The target was a SUKH-4 family immunity protein from Streptomycetaceae.

Target sequence: MPQTLGELIRHDADDLAACALPDAARSTLTWAGLPADLPLFFSADRPDAPPAGGVLADLRTHLRAAGSGIEEPVLDVLAGWTRIGTDGFCVIAVQCTGDERGLGSVWAVHPRTGSGRYVNSSVSAFLLSLELLVTSRAAMPGMDPLAAGAAVTALQSGLAEIDPDAFHKDSTWWNVIVDQMWHGLF

Starting binder sequence: MLTKKEKRRLIVREFIQEVKEEFKDPDSLRIIVQVMRDVTIEIRKFDDEKGLKKFLKNLYYFIRRILRR

Here is the predicted structure of the unmutated complex.
Amino acid sequence: MPQTLGELIRHDADDLAACALPDAARSTLTWAGLPADLPLFFSADRPDAPPAGGVLADLRTHLRAAGSGIEEPVLDVLAGWTRIGTDGFCVIAVQCTGDERGLGSVWAVHPRTGSGRYVNSSVSAFLLSLELLVTSRAAMPGMDPLAAGAAVTALQSGLAEIDPDAFHKDSTWWNVIVDQMWHGLF
Amino acid sequence: MLTKKEKRRLIVREFIQEVKEEFKDPDSLRIIVQVMRDVTIEIRKFDDEKGLKKFLKNLYYFIRRILRR
Repeated sequence: MPQTLGELIRHDADDLAACALPDAARSTLTWAGLPADLPLFFSADRPDAPPAGGVLADLRTHLRAAGSGIEEPVLDVLAGWTRIGTDGFCVIAVQCTGDERGLGSVWAVHPRTGSGRYVNSSVSAFLLSLELLVTSRAAMPGMDPLAAGAAVTALQSGLAEIDPDAFHKDSTWWNVIVDQMWHGLF
Repeated sequence: MLTKKEKRRLIVREFIQEVKEEFKDPDSLRIIVQVMRDVTIEIRKFDDEKGLKKFLKNLYYFIRRILRR
């Protein structure tokens, strides 16, 4: 439970009983929690200030309550997924229905189109990956450009070691984050 | 030795440095990050430096318009 992630938002096991979440995701949300606020990267939903549709809402319910305008066939695919937070641009959600191999995976879902960008194979992998990101970024101030490039390469290698699926496409969430670090956005 | 991917990255890095130097506040950074995420796939499609630089020049004016200078 690292100090570098700041406040961690945990959920009572009783509150999670109504969710469609896989057991591993439930365990992570109960015992470890997710960061309340990592600007530009992730903010966990707060039980005391819930998003539209409630905390840990069914994703279709959330998107309807938020007035998304997403077409019904797309919303039908997202029914049964669980919203866990936002990266400030997209809804971060856990896939809780559909193909067995994808159950428990984490996605960034565009709030206007409903299209998904893969993040991680599990909530625990997502949490470990966020921790590595924060730790690596904390070490970067003052590095010259060569050292900074090496640090981004090392971060990408560490993220892939945590979860190889995070880099299975150029368009995955972590691939874009690492690319933005390479470009110097953050 | 620079691959096409590496050359593209350097061009985009230079662009980002210039944009960040002009628009330093945190609210501007958030908008710039969003815009660059939206065009990530498009940027990766460029084969030539001239085309990419033209695209980024147009993107700069779009960013400047959104941020109202």

All structures and changes in binding described here came from computation, not measurement.

## Design 1: position 33

Valine 33, in the binder's second helix, was changed to glutamate. The valine had nestled against the target's Leu40, Phe89, Leu185 and Phe186, with a backbone hydrogen bond to Gln180. The design ranked worse than the start and could not be placed reliably on the target. Burying a charge among these nonpolar groups was probably costly.

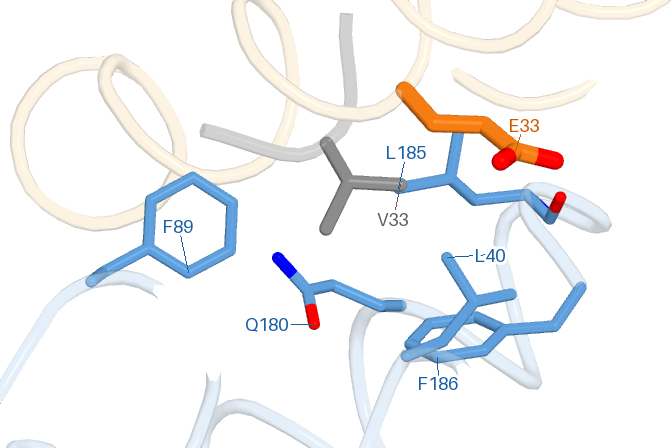
Valine 33 (gray) to glutamate (orange), with the target's Leu40, Phe89, Gln180, Leu185 and Phe186 in blue. Dashes in these pictures mark polar contacts in a single prediction; the text follows the consensus of the predictions, so the two can differ.

## Design 2: position 40

Threonine 40, a second-helix residue resting on the target's Val176, became asparagine. Predicted binding was greatly improved, making this the current lead. Asparagine kept that contact and hydrogen-bonded to the target's Asp179, which its longer polar side chain probably reached more easily. The binder's Arg44 also gained a salt bridge to the target's Asp170.

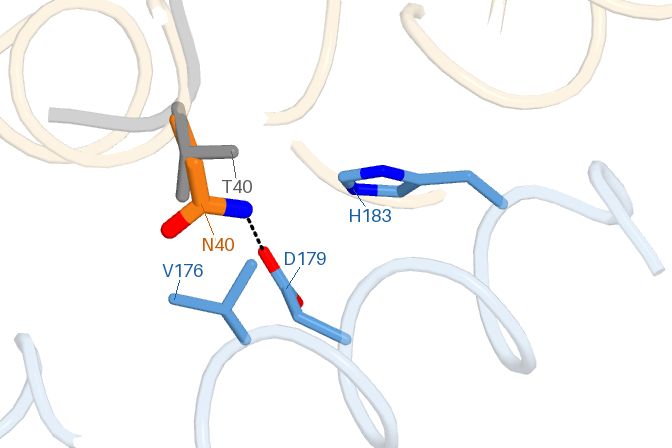
Threonine 40 to asparagine, with the target's Val176, Asp179 and His183.

## Design 3: position 34

The substitution was glutamine 34 to phenylalanine, where the old side chain had touched only the target's Phe89. The design was superior by the score and became the lead. The ring lay across the target's Leu40, Asp87, Gly88 and Phe89. Broader coverage of these loops apparently outweighed the Phe89 contacts lost by three neighboring binder residues.

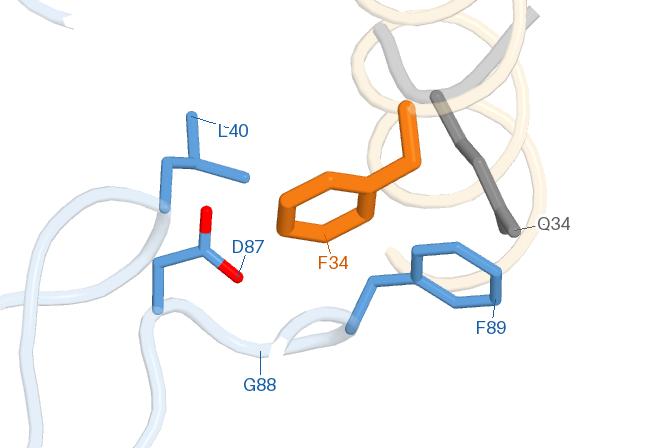
Glutamine 34 to phenylalanine, beside the target's Leu40, Asp87, Gly88 and Phe89.

## Design 4: positions 16 and 40

Isoleucine 16, in the first helix, was changed to glutamine, and asparagine 40 to threonine. The former had touched the target's Leu185, the latter Val176 and Asp179. The design ranked far below the current lead. Gln16 added a contact with the target's His183 and a hydrogen bond to the Leu185 backbone, while Thr40 touched Asp179 without bonding to it. Undoing the earlier gain at position 40 might alone explain the drop.

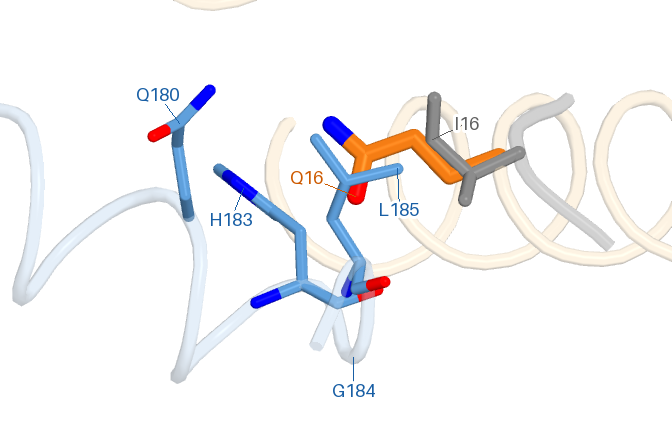
Isoleucine 16 to glutamine, with the target's Gln180, His183, Gly184 and Leu185.

## Design 5: position 29

Leucine 29, a second-helix residue with no lasting target contact, became tyrosine. The substitution was expected to help and was carried forward. Tyrosine met the target's Leu40 and Leu185 and hydrogen-bonded to the Leu185 backbone. Its reach and polar tip probably made this position useful, although the binder's Val33 lost some packing.

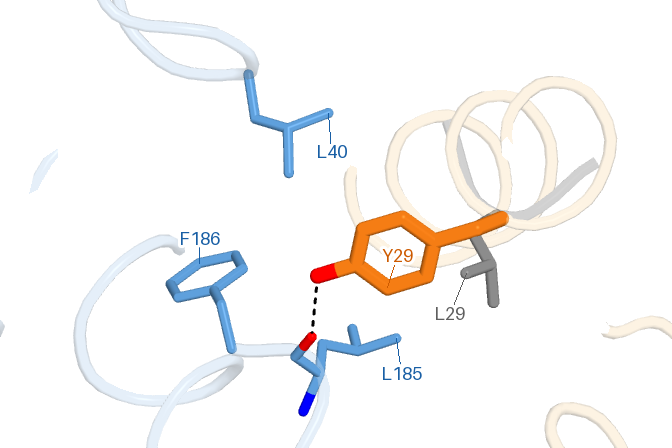
Leucine 29 to tyrosine, near the target's Leu40, Leu185 and Phe186.

## Design 6: position 9

Arginine 9, in the first helix, was changed to glutamate. It had formed a salt bridge with the target's Asp179 and leaned on Trp182. Predicted binding was reduced. Glutamate hydrogen-bonded to the target's His183 but sat near Asp179, likely turning attraction into repulsion.

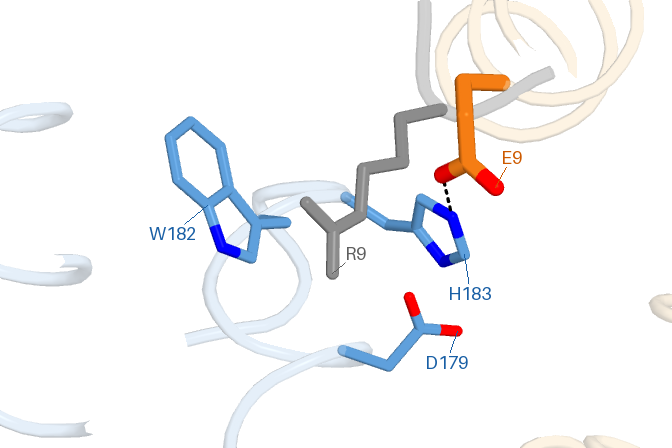
Arginine 9 to glutamate, with the target's Asp179, Trp182 and His183.

## Design 7: position 32

Isoleucine 32, which only grazed the target's Leu185, became phenylalanine. The design ranked about level with the current lead and was not kept. The ring settled against Leu185, but the binder's Tyr29 lost its packing on the target's Leu40 and Leu185, suggesting that one contact had merely displaced another.

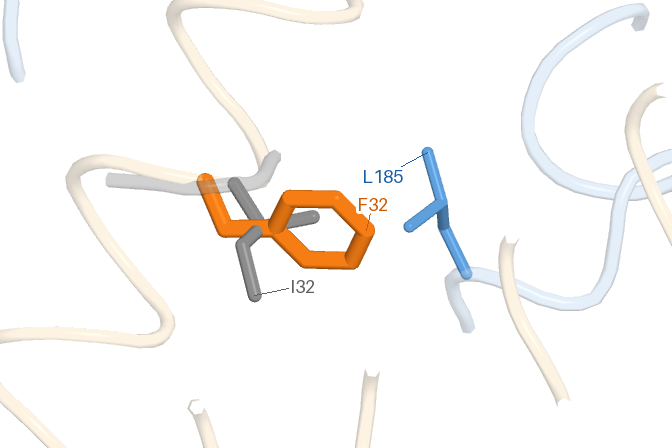
Isoleucine 32 to phenylalanine, beside the target's Leu185.

## Design 8: position 34

Phenylalanine 34, spanning the target's Leu40 and Asp87 through Phe89, was returned to glutamine. This design was inferior by the score. Glutamine retained only the Phe89 contact, supporting the inference that the ring's broad coverage mattered.

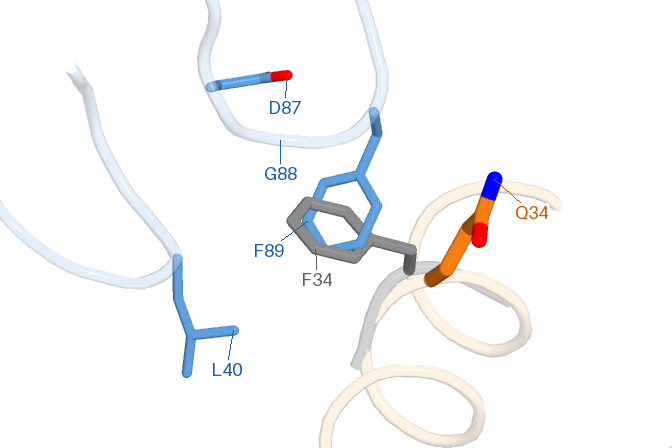
Phenylalanine 34 to glutamine, with the target's Leu40, Asp87, Gly88 and Phe89.

## Design 9: positions 30 and 33

This design changed arginine 30 to tyrosine and valine 33 to phenylalanine. The arginine had hydrogen-bonded to the target's Gly88 backbone, and the valine had contacted Leu40 and Gln180. Predicted binding fell sharply. Both rings touched the target's Leu40, and Phe33 reached Phe186, but the Gly88 bond disappeared and the binder's Tyr29 lost contact with Leu40. Crowding was plausible, though neither substitution was tested alone.

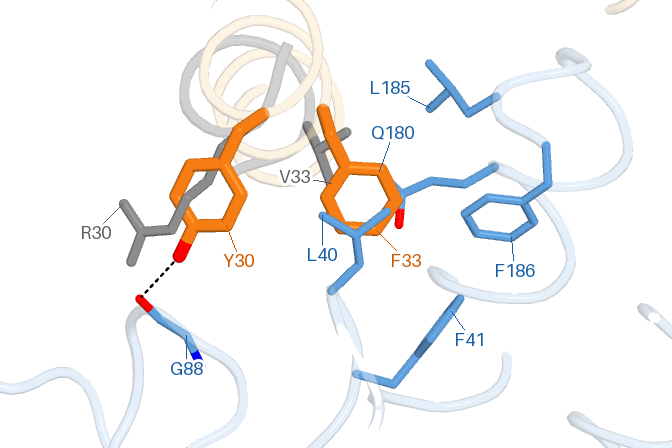
Arginine 30 to tyrosine and valine 33 to phenylalanine, with the target's Leu40, Phe41, Gly88, Gln180, Leu185 and Phe186.

## Design 10: positions 16 and 41

Isoleucine 16 became alanine, and isoleucine 41 became aspartate. The first had rested on the target's Leu185, the second on Asp170 and Ser171. The design ranked better and took over as lead. Alanine still touched Leu185, and aspartate formed a salt bridge with the target's Arg117. The binder's Val33 regained the target's Leu185 and Phe186, while the binder's Asp38 hydrogen-bonded to the target's His110. Either substitution could have improved the fit.

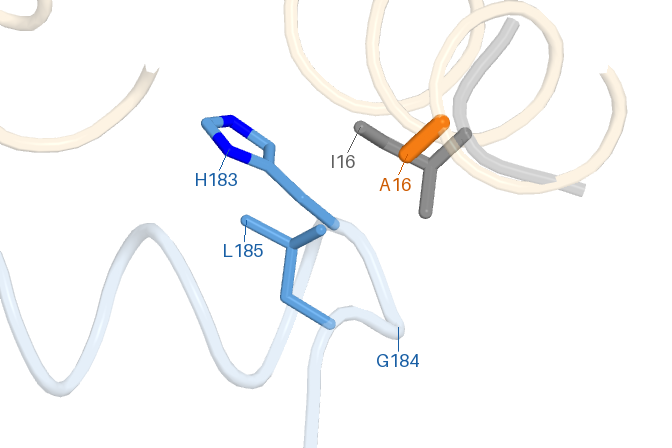
Isoleucine 16 to alanine, with the target's His183, Gly184 and Leu185.

## Design 11: position 29

Tyrosine 29, which lay against the target's Leu40 and Leu185 and bonded to the latter's backbone, was changed to leucine. The substitution was expected to hurt. Leucine again made no persistent contact, probably because it lacked tyrosine's length and hydroxyl.

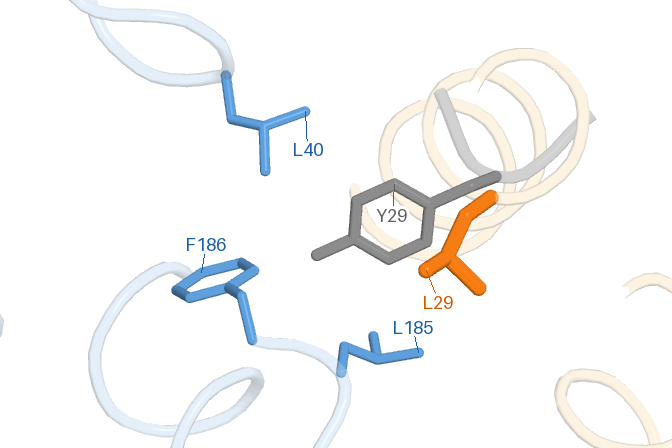
Tyrosine 29 to leucine, near the target's Leu40, Leu185 and Phe186.

## Design 12: position 41

Aspartate 41, the salt-bridge partner of the target's Arg117, became leucine. Predicted binding was essentially unchanged, and aspartate stayed. Leucine rested on the target's Ser171, while the binder's Arg37 gained a backbone hydrogen bond to Arg117. The salt bridge therefore seemed dispensable, hinting that the gain in design 10 had another source.

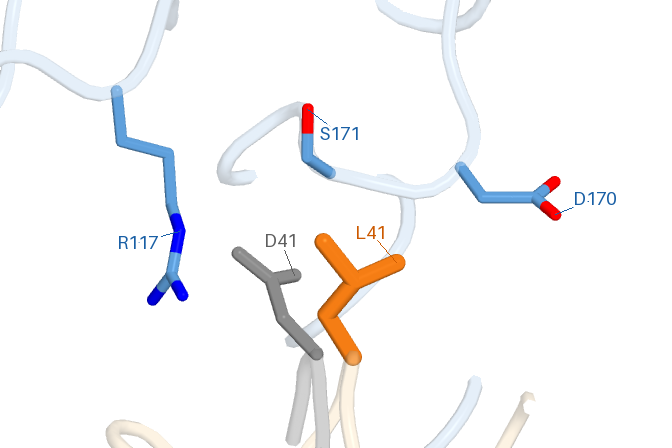
Aspartate 41 to leucine, with the target's Arg117, Asp170 and Ser171.

## Design 13: position 12

Valine 12, on the first helix against the target's His183, was changed to threonine. The design was comparable by the score, so the current lead stood. Threonine kept the contact, probably because it shares valine's branched shape and histidine tolerates a polar neighbor.

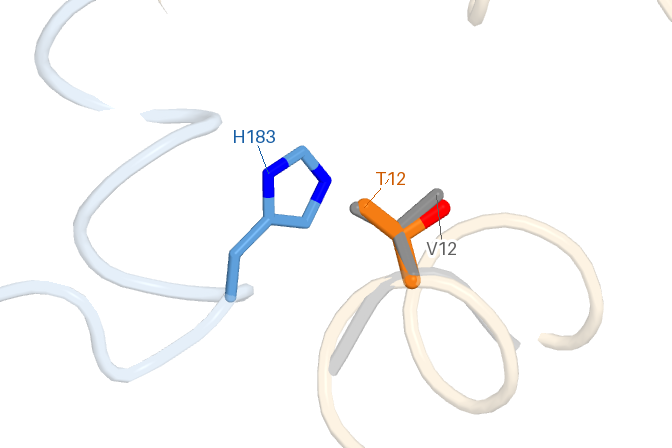
Valine 12 to threonine, beside the target's His183.

## Design 14: positions 29 and 34

Tyrosine 29 became lysine, and phenylalanine 34 became histidine. Both rings had touched the target's Leu40, with tyrosine also engaging Leu185 and phenylalanine covering Asp87 through Phe89. The design ranked much worse. Lysine found no stable partner, while histidine stayed on its loop and hydrogen-bonded to the Asp87 backbone but lost Leu40. Reduced nonpolar coverage was the likely cause, though the two effects could not be separated.

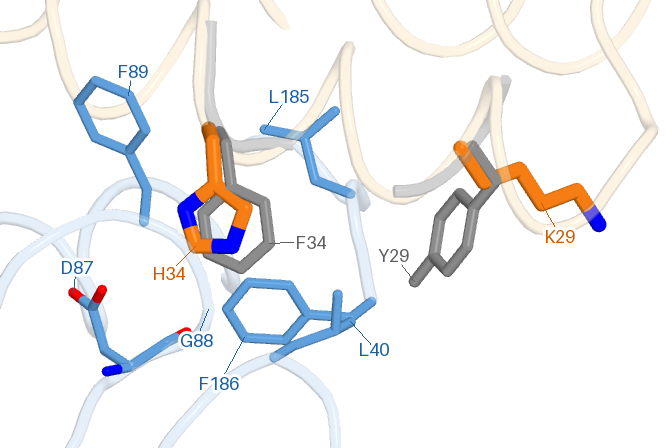
Tyrosine 29 to lysine and phenylalanine 34 to histidine, with the target's Leu40, Asp87, Gly88, Phe89, Leu185 and Phe186.

## Design 15: positions 34 and 44

Phenylalanine 34 was changed to asparagine, and arginine 44 to serine. The ring had covered the target's Leu40 and Asp87 through Phe89, and the arginine had formed salt bridges with Asp170 and Asp179 and bonded to the Asn175 backbone. Together the substitutions were expected to hurt. Asparagine touched Phe89 and hydrogen-bonded to the Gly88 backbone, while serine scarcely reached Asp179. Lost packing, lost charge pairing or both could have been responsible.

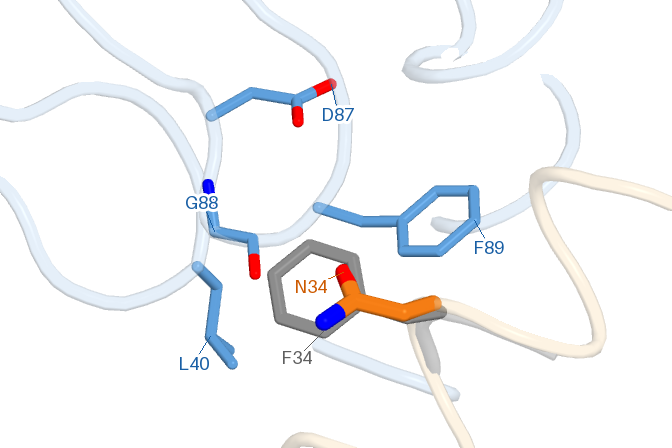
Phenylalanine 34 to asparagine, with the target's Leu40, Asp87, Gly88 and Phe89.

## Design 16: position 37

Arginine 37 became glutamate. The arginine had paired with the target's Asp87, hydrogen-bonded to Gln180 and the Leu40 backbone, and lain along Val176 and Ile177. Predicted binding was greatly reduced, and no dependable model of the complex emerged. Glutamate could not donate those hydrogen bonds and would likely have repelled Asp87.

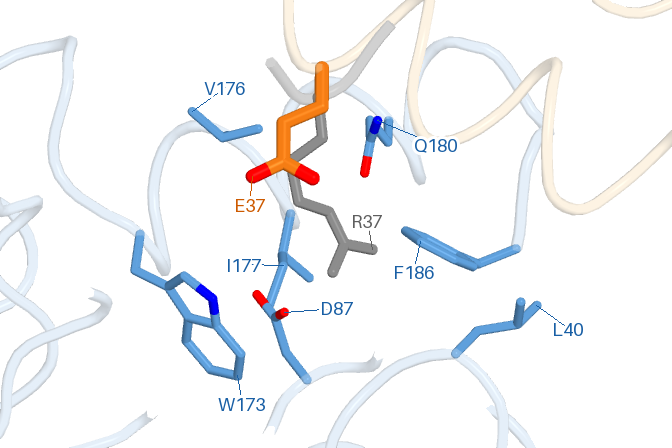
Arginine 37 to glutamate, among the target's Leu40, Asp87, Trp173, Val176, Ile177, Gln180 and Phe186.

## Design 17: positions 16 and 36

Alanine 16 was changed to arginine, and methionine 36 to isoleucine. Both had touched the target's Leu185. The design was far inferior by the score. Arginine hydrogen-bonded to the target's backbone at His183 and Gly184, while isoleucine only brushed Gln180. Neither retained Leu185, and the new bonds apparently did not make up for that, though the fault could have lain with either substitution.

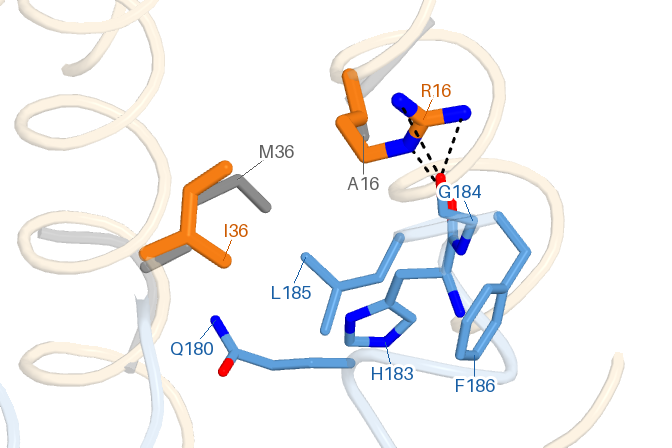
Alanine 16 to arginine and methionine 36 to isoleucine, with the target's Gln180, His183, Gly184, Leu185 and Phe186.

## What the predictions favored

The best overall was design 10, which ranked far better than the start and had a confidently predicted interface. It carried Ala16, Tyr29, Phe34, Asn40 and Asp41.

Final binder sequence: MLTKKEKRRLIVREFAQEVKEEFKDPDSYRIIVFVMRDVNDEIRKFDDEKGLKKFLKNLYYFIRRILRR

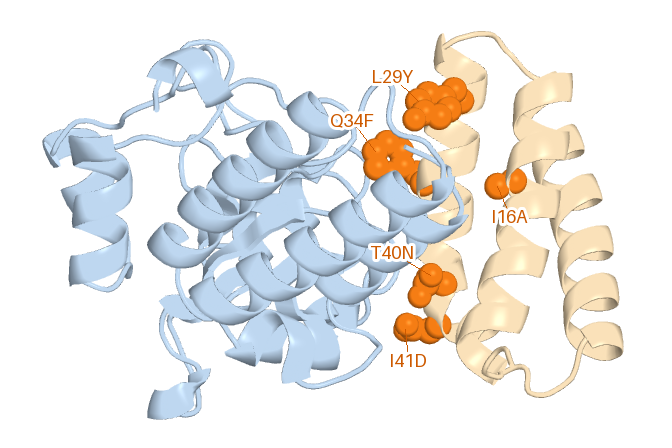
The final complex, with the target pale blue, the binder pale orange and side chains differing from the start as orange spheres.

The predictions favored a binder whose second helix covered the target's nonpolar patch of Leu40, Phe89, Leu185 and Phe186, using tyrosine at 29, a compact valine at 33 and phenylalanine at 34. They also favored hydrogen-bond donors facing the target's acidic residues: arginine at 37 for Asp87, and arginine at 9 and asparagine at 40 for Asp179. Ala16, Arg30, Met36 and Arg44 belonged to the best binder, but their positions were only tested in pairs. Binder positions 12, 32 and 41 tolerated the alternatives tried.

The changes to avoid were negative charge at binder positions 9, 33 or 37, loss of the aromatic rings at 29 and 34, and threonine at 40. Added bulk at 30 and 33 together also fared poorly, and new hydrogen bonds did not rescue designs that gave up established packing or salt bridges.